Side-chain changes in a minibinder against a Streptomyces primase/polymerase protein

The starting design is a helical minibinder of 74 residues that rests its first two helices, and the loop between them, against a mostly helical surface of its target. That target is a Streptomyces protein containing a bifunctional DNA primase/polymerase N-terminal domain, and the sequence used may be only one domain of it. All structures and binding outcomes here are computer predictions, and none has been measured in the laboratory.

Target sequence: MTDMNEPWTAPPGDGTAVVPIGDVWDVVEAPAETAAWVRQLRRVEAPAIVDPRQGRAWWLIPRGSANPTAWLWHQLQPTVVVRTSGSLIVPHAARSDGLRWVKPHPWGGTYLAQPERLAAVLTLLRSATAARRASVSPFYARGDTDAGPG

Starting design: PLWVAILQRLAVDYPGMSGRNFRLLLDLLGEMVPEEDQPEFDAARAEAEAAWAHNSAAARRRRSRSSRRSRRRR

Modelled complex:
């Protein structure tokens, strides 16, 4: 038994279902590209739902576990959005094309992400993007960065 | 290098983050640092942790005077 009572799992099969957000789990939504980086870092144990056509991705988190107005989650906007209502199209577990679950390697079968860990990984990715932009000098000025001797 | 800039930003931009989450960020970053840079990263990490701890303590002192903590939930 986990501290979350009972684990949620995707239904078997290769279809999809429209499922309400906020009954069992809430949702963290991000670009598919962000989810690809999250998977590559291998630090989030839950899969993401990825829709390659929309370029979007979603993780499921325990209901009520992420306050979208709290500083940790708010600072990730607009790129990353916590959703606590509405509905989500959820692929079944065996769906292998289009909208589907993209699983971490290795995967232990847990569908819901730990929200603090997910937020930390997303924050690192945000900071990396910001640092990369800051480290690129505008070259149009002078030609120089005269980086010579340093 | 890019990891230096990231580490410096982490030290100052997140004083409200829990210590557990901050260390998780540093662990994640360290796994991206090239092997040849690991000794330099370890030293810089220690400095960043100290700066973060100082900034977090200062932020807590300001919040204590403002009395904003207890609203997290009831």
């Amino acid at each position: 038994m986990t501290d979350m009572n009972e684990p949620w799992t995707a239904p078997p099969g290769d279809g999809t279902a429209v499922v309400p957000i906020g009954d069992v789990w809430d949702v963290v939504e991000a670009p598919a590209e962000t989810a690809a980086w999250v998977r590559q870092l291998r630090r989030v144990e839950a899969p993401a739902i990825v829709d390659p056509r929309q370029g979007r991705a979603w993780w499921l988190i325990p209901r009520g576990s992420a306050n979208p107005t709290a500083w940790l989650w708010h600072q990730l906007q607009p790129t990353v959005v916590v959703r606590t209502s509405g509905s989500l199209i959820v692929p079944h577990a065996a769906r292998s094309d289009g909208l589907r679950w993209v699983k971490p390697h290795p995967w232990g079968g847990t569908y819901l992400a730990q929200p603090e860990r997910l937020a930390a990984v997303l924050t690192l990715l945000r900071s990396a993007t910001a640092a990369r932009r800051a480290s690129v000098s505008p070259f149009y000025a002078r030609g120089d960065t005269d980086a010579g001797p340093g | 290098p890019l990891w230096v800039a990231i580490l410096q930003r982490l030290a100052v931009d997140y004083p409200g983050m829990s210590g557990r989450n901050f260390r998780l960020l540093l662990d994640l970053l360290g796994e991206m640092v090239p092997e040849e840079d690991q000794p330099e990263f370890d030293a810089a990490r220690a400095e960043a942790e100290a700066a973060w701890a100082h900034n977090s303590a200062a932020a807590r002192r300001r919040r204590s005077r403002s009395s904003r903590r207890s609203r997290r939930r009831r």

On the binder's first helix, Leu2, Ile6, Arg9 and Leu10 lie along the target helix running from Leu124 to Arg132. Tyr14, in the binder's loop, touches the target's Trp71 and Thr123 and hydrogen bonds to its Ser127. From the second helix, Leu24, Leu25, Leu28 and Met32 together cover the target's Ala120, Thr123, Leu124, Arg43 and Leu41. Salt bridges join binder Arg20 to target Glu116 and binder Glu31 to target Arg43.

Each mutant changes one binder residue and is compared with the current lead, meaning the best design up to that point.

E31Y, on the second helix, gives a predicted loss. The glutamate pairs with the target's Arg43, whereas tyrosine brings a large, neutral ring. The mutant cannot be placed reliably on the target, so it is unclear whether the missing charge or the added bulk is responsible.

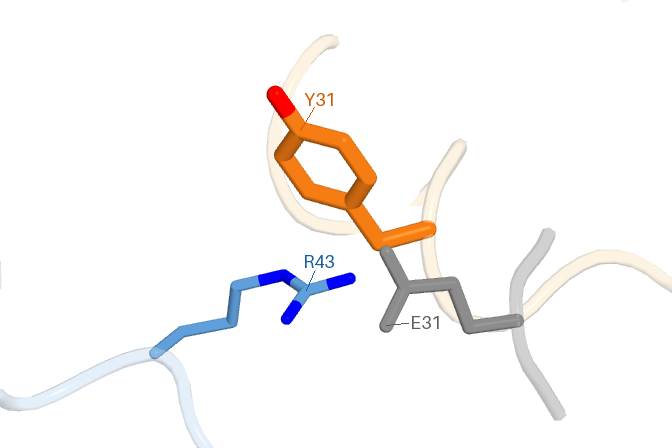
The E31Y site beside target Arg43, with the old side chain in gray, the new one in orange and target residues in blue. Only one of the repeated predictions is pictured each time, with dashes for its possible hydrogen bonds; a bond that most other predictions lack is treated as absent in the text.

I6Y, on the first helix, brings a large predicted loss. Ile6 rests against the target's Ala128, and with tyrosine the complex has no dependable arrangement. An alanine lets a neighboring helix come close, so the likely problem is a ring too long for the gap.

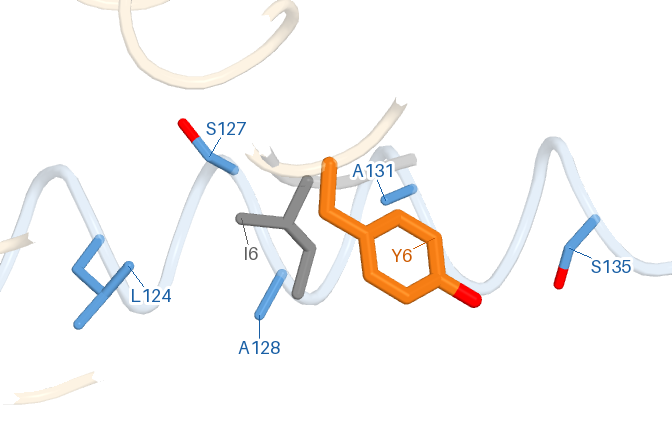
I6Y laid onto the earlier design's pose, with target Leu124, Ser127, Ala128, Ala131 and Ser135.

L28I, on the second helix, yields a predicted gain and becomes the current lead. Leucine touches the target's Arg43 and Leu124, while isoleucine keeps Leu124 and trades Arg43 for Arg117. Elsewhere, binder Leu2 leaves target Arg132. The two side chains are equally large and similarly hydrophobic, which suggests that branching closer to the backbone fits this surface better.

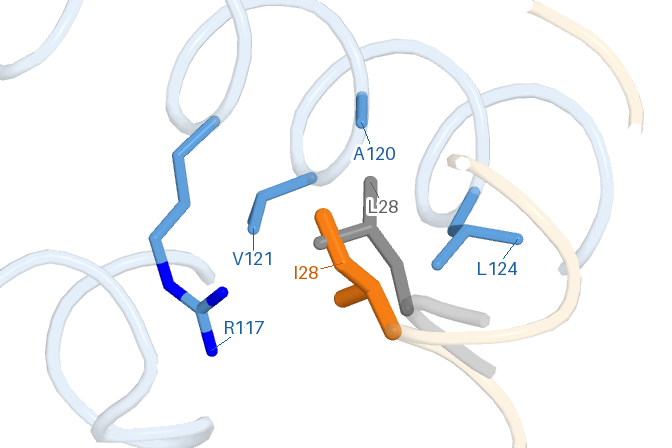
L28I with the old binder laid onto the new pose, near target Arg117, Ala120, Val121 and Leu124.

For E31L, the result is a predicted loss. In the current lead, Glu31 forms salt bridges with the target's Arg43 and Arg117, and its backbone hydrogen bonds to Arg43. Leucine merely leans on Arg43, and binder Leu10 also parts from target Leu124. A greasy side chain is plausibly a poor neighbor for these charged groups.

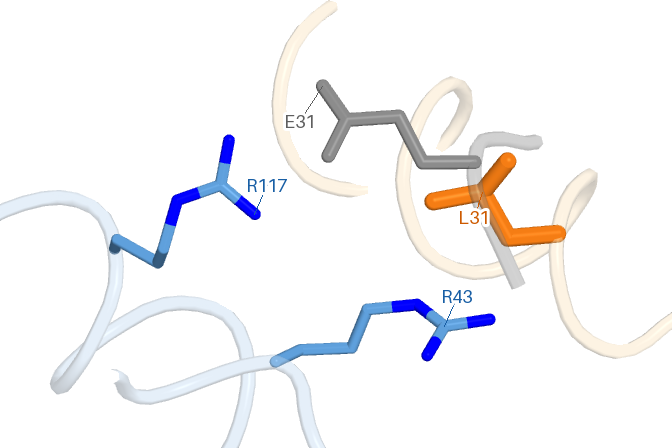
E31L with target Arg43 and Arg117.

L24Q, on the second helix, leaves predicted binding about the same, and the leucine stays. Leu24 lies against the target's Glu116 and Ala120, while glutamine reaches only Glu116. A neutral polar group may be comfortable enough beside the glutamate to offset the missing hydrophobic contact.

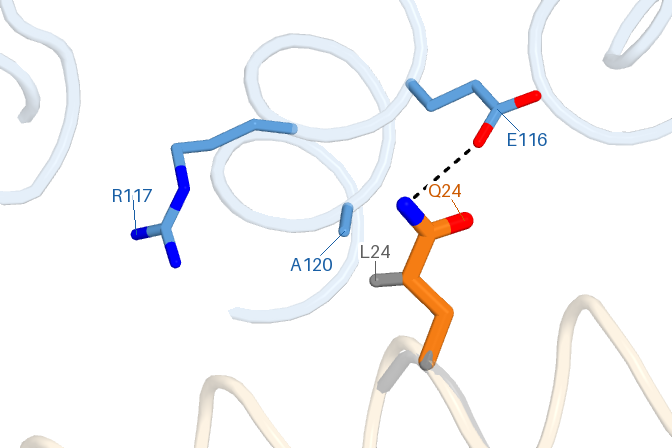
L24Q with target Glu116, Arg117 and Ala120.

With L29I, also on the second helix, there is a predicted loss. Both side chains touch the target's Leu124. Elsewhere, binder Asn21 meets target Leu72, and binder Leu10 loses target Leu124. The swap that helps at position 28 fails one residue along, perhaps because the new shape disturbs how the binder's helices gather around Leu124.

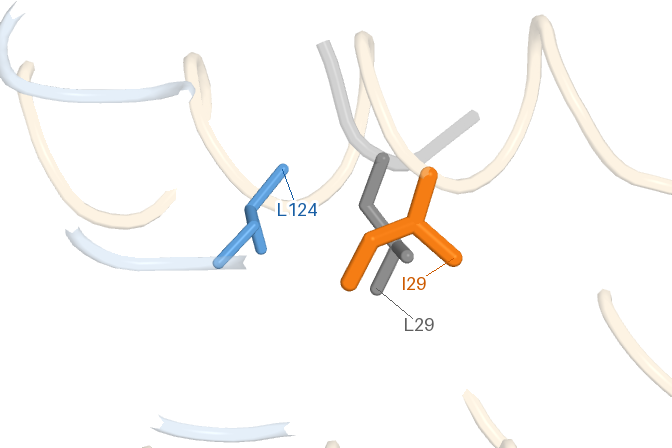
L29I with target Leu124.

I28W produces a large predicted loss. Isoleucine sits against the target's Arg117 and Leu124, but the tryptophan mutant has no well-defined position on the target. The site seems to accommodate a compact aliphatic group and to lack room for a rigid double ring.

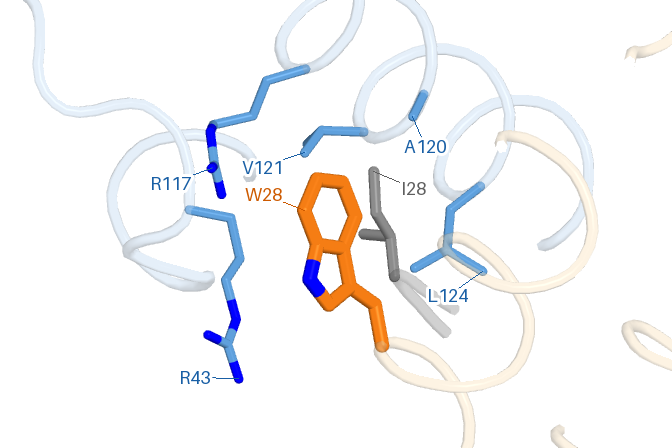
I28W with target Arg43, Arg117, Ala120, Val121 and Leu124.

M32L, on the second helix, gives a large predicted gain and joins L28I in the current lead. Leucine touches the same target residues as methionine, Leu41 and Arg43. Binder Leu2 now reaches target Ala128, and binder Asn21 reaches target Leu72. Leucine is less flexible than methionine and may seat the helix more firmly, though the contacts alone do not explain so large an effect.

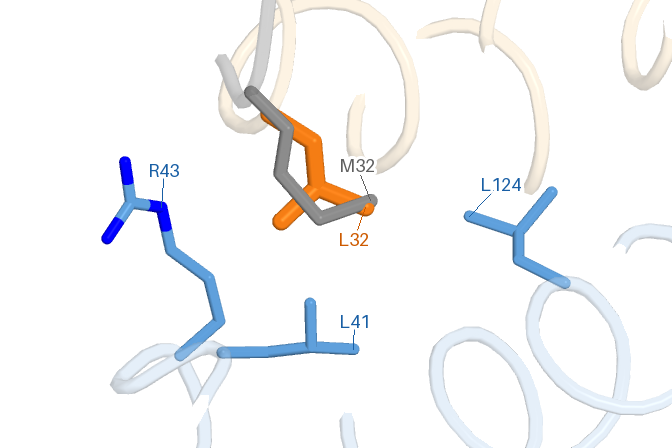
M32L with target Leu41, Arg43 and Leu124.

G16R, in the loop between the first two helices, results in a predicted loss. Glycine just grazes the target's Trp71, and arginine finds no lasting partner. Binder Leu2 also slips off target Ala128. Glycine allows backbone angles that other residues resist, and the loop may depend on that freedom.

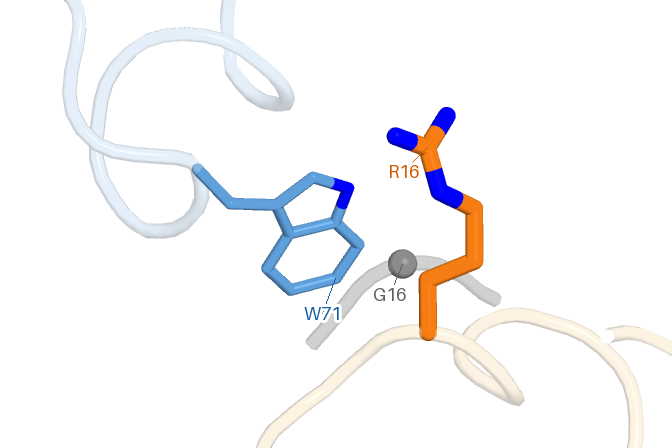
G16R with the old binder laid onto the new pose, beside target Trp71.

L24R leads to a large predicted loss. The leucine's contacts with target Glu116 and Ala120 give way to an uncertain binding arrangement, even though arginine might be expected to pair with the glutamate. Since glutamine is tolerated here, polarity alone is an unlikely cause. Arginine's length may be the trouble, or its charge so near the binder's own Arg20.

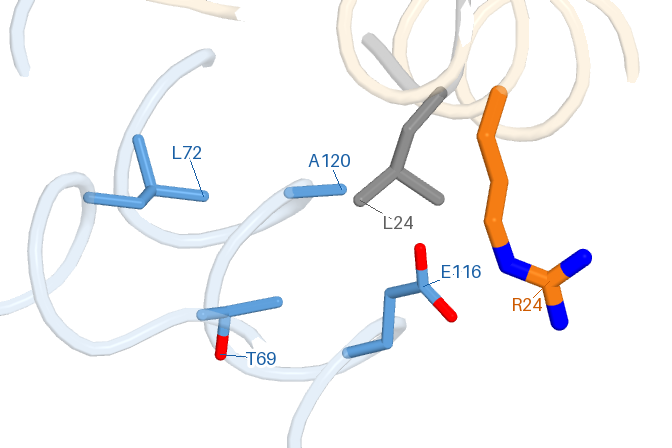
L24R with target Thr69, Leu72, Glu116 and Ala120.

E31G makes little difference to predicted binding and is not carried forward. Glycine gives up the salt bridge to target Arg117 but keeps the backbone hydrogen bond to target Arg43. Binder Ile28 picks up the target's Arg43 and Val121, and binder Met17 its Leu72, while the binder's Leu2, Tyr14 and Asn21 lose target Ala128, Gln75 and Leu72, respectively. The negative charge thus looks dispensable in this lead. The earlier losses with tyrosine and leucine may owe more to hydrophobic bulk beside the arginines.

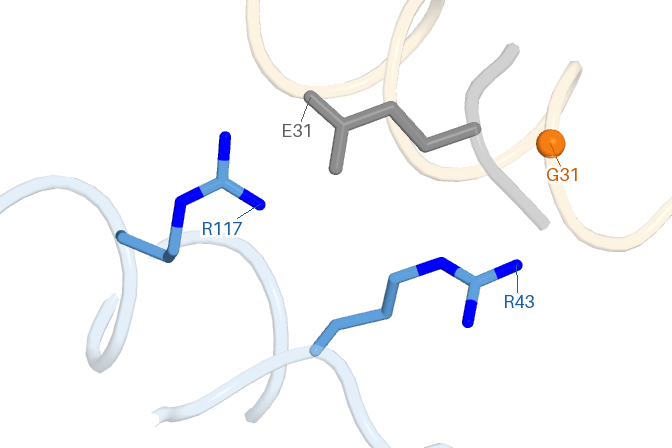
E31G with target Arg43 and Arg117.

For N21W, on the second helix, the outcome is a predicted loss. Asparagine touches the target's Leu72, and tryptophan extends that reach to Thr69 and Glu116, while binder Leu2 loses target Ala128. Covering more surface does not ensure a better fit, and the ring may crowd this partly polar patch.

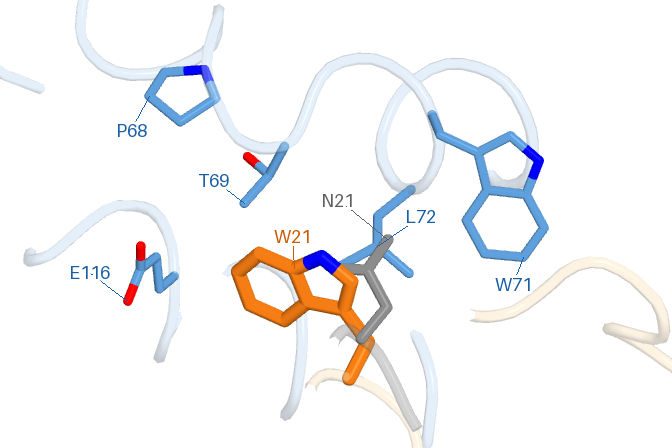
N21W with target Pro68, Thr69, Trp71, Leu72 and Glu116.

R9I, on the first helix, gives a predicted loss. Isoleucine keeps the arginine's contacts with target Ala130 and Ala131. Binder Met17 gains target Leu72, but the binder's Leu2, Leu10 and Tyr14 lose target Ala128, Leu124 and Gln75, respectively. A stiff, branched side chain may shift the helix where a flexible one can simply lie across the alanines.

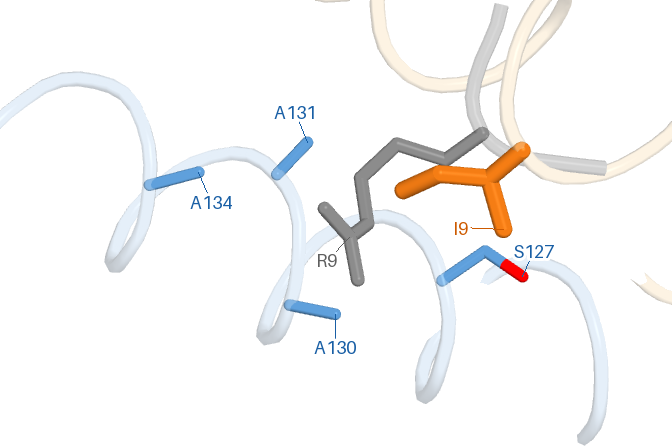
R9I with target Ser127, Ala130, Ala131 and Ala134.

With R9Q, predicted binding is essentially unchanged, so the lead keeps its arginine. Glutamine touches target Ala130 but not Ala131, and binder Leu2 again loses target Ala128. The positive charge appears unnecessary. What arginine and glutamine share, and isoleucine lacks, is a flexible chain with a polar tip.

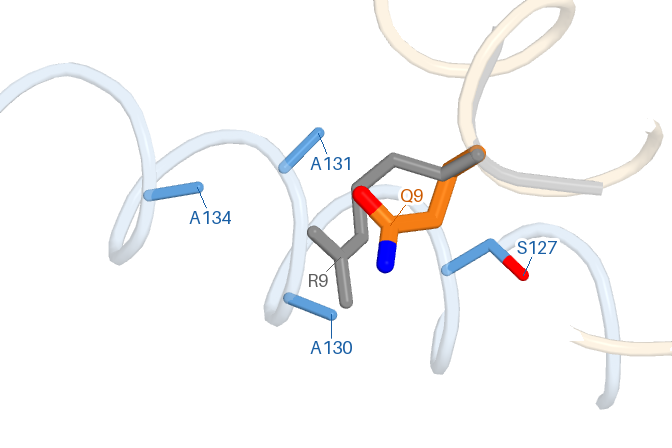
R9Q with target Ser127, Ala130, Ala131 and Ala134.

L25Y, on the second helix, comes out as a large predicted loss. Leu25 nestles against the target's Ala120, Thr123 and Leu124, and the tyrosine mutant cannot be positioned with any certainty. In the middle of the interface, the ring probably holds the two helices apart.

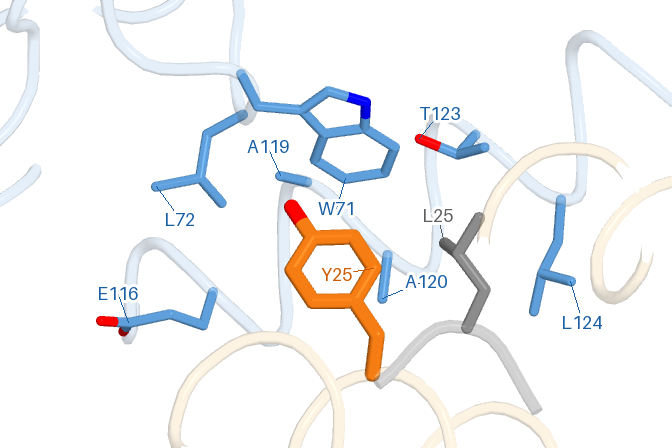
L25Y with target Trp71, Leu72, Glu116, Ala119, Ala120, Thr123 and Leu124.

L29F brings a predicted loss. Phenylalanine still touches the target's Leu124, and binder Tyr14 gains a hydrogen bond to target Ser127. However, the salt bridge from binder Arg20 to target Glu116 breaks, and the binder's Leu2 and Ile6 lose target Ala128 and Ser127, respectively. As with isoleucine, the changes appear at other positions, suggesting that leucine's shape helps set the fit of the whole binder.

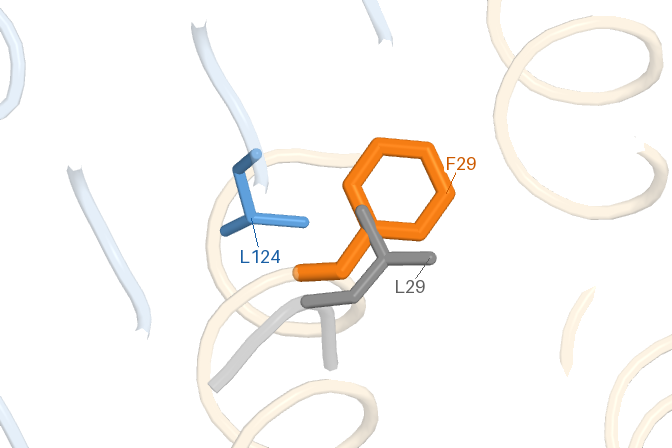
L29F with target Leu124.

L25T gives a predicted gain and enters the current lead alongside L28I and M32L. Threonine keeps only Leu124 of the leucine's target partners, giving up Ala120 and Thr123. The backbone of binder Gly16 now hydrogen bonds to target Trp71, and binder Ile28 adds target Arg43 and Val121. Meanwhile, the binder's Leu2, Leu10 and Tyr14 lose target Ala128, Leu124 and Trp71, respectively. Taken with the tyrosine result, this suggests a tight site where a smaller residue lets its neighbors settle against the target.

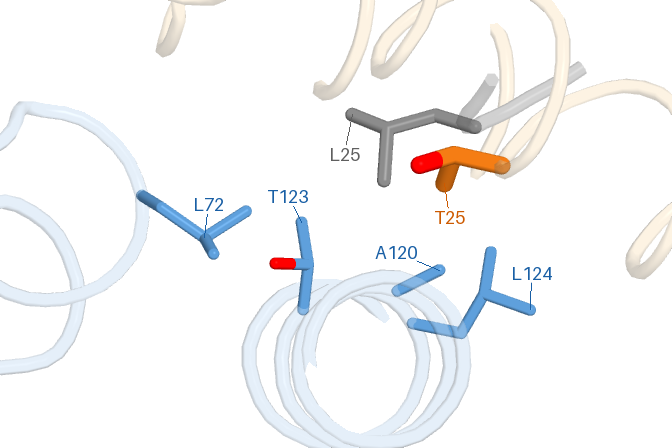
L25T with target Leu72, Ala120, Thr123 and Leu124.

A58R, on the third helix, has no clear effect on predicted binding and is left out. Neither alanine nor arginine stays in contact with the target, as expected for a position away from the interface. A backbone hydrogen bond appears between binder Glu31 and target Arg43, with no evident benefit.

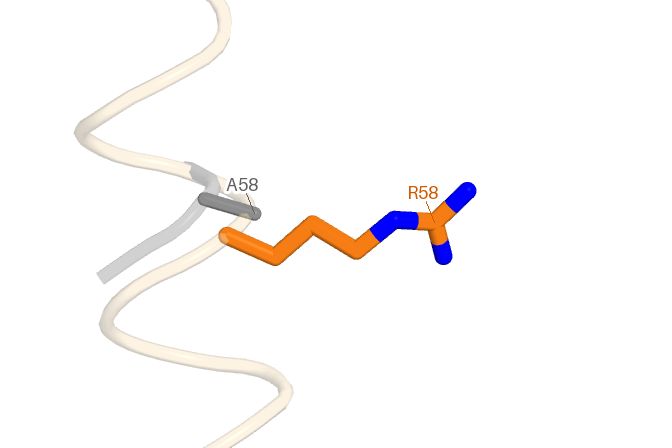
The A58R site, with no target residue close enough to be drawn.

M17L, in the loop after the first helix, causes a large predicted loss. Methionine only brushes the target's Trp71, Gln75 and Thr123, yet with leucine the binder has no trustworthy placement. Such light contacts do not explain the result. One possibility is that the slender methionine fits a space, or supports a loop shape, that a branched side chain cannot.

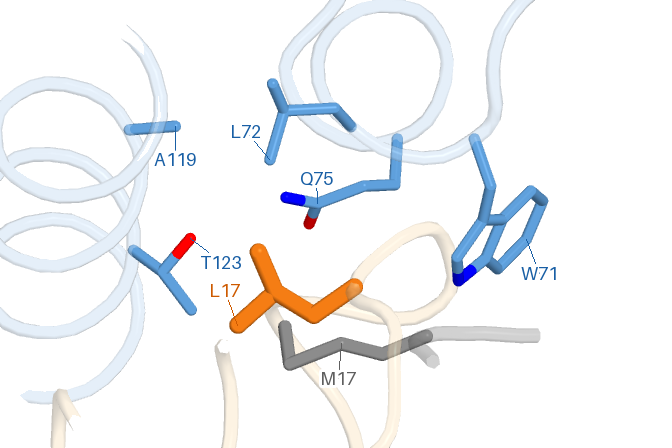
M17L laid onto the earlier design's pose, with target Trp71, Leu72, Gln75, Ala119 and Thr123.

The best design overall is L25T/L28I/M32L, a large predicted gain over the start, with a confidently modelled interface.

Final design: PLWVAILQRLAVDYPGMSGRNFRLTLDILGELVPEEDQPEFDAARAEAEAAWAHNSAAARRRRSRSSRRSRRRR

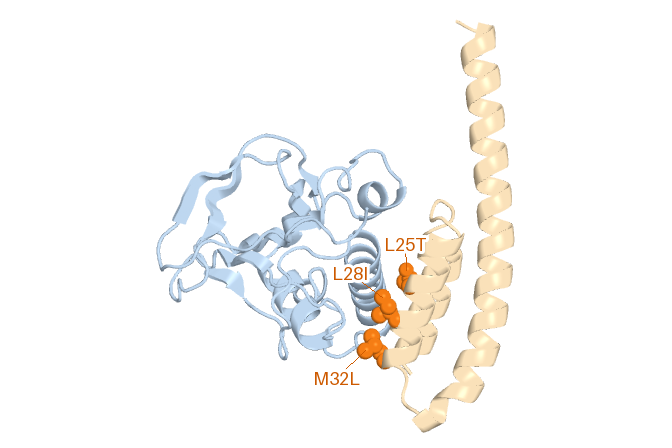
The whole final complex, with the target in pale blue, the binder in pale orange and the side chains that differ from the start as orange spheres.

For this target, the predictions favor a second helix with compact side chains gathered around the target's Leu124. Binder position 25 does best with the small threonine and position 29 with leucine. Isoleucine at 28 spans the target's Arg43, Arg117, Val121 and Leu124, and leucine at 32 meets its Leu41. On the first helix, Ile6 suits the close approach to target Ser127 and Ala128.

In the binder's loop, the predictions favor keeping Gly16, whose backbone bonds to target Trp71, and the flexible Met17. Binder Tyr14 hydrogen bonds to target Arg126 and Ser127, and binder Arg20 pairs with target Glu116, although neither is tested by mutation. There is more freedom at binder positions 9 and 24, which accept glutamine, and at 31, which accepts glycine.

The changes to avoid, according to these predictions, are aromatic rings at binder positions 6, 21, 25, 28, 29 and 31, arginine at 16 or 24, isoleucine at 9 or 29, and leucine at 17 or 31. This surface appears to reward a close match in shape more than added bulk or charge.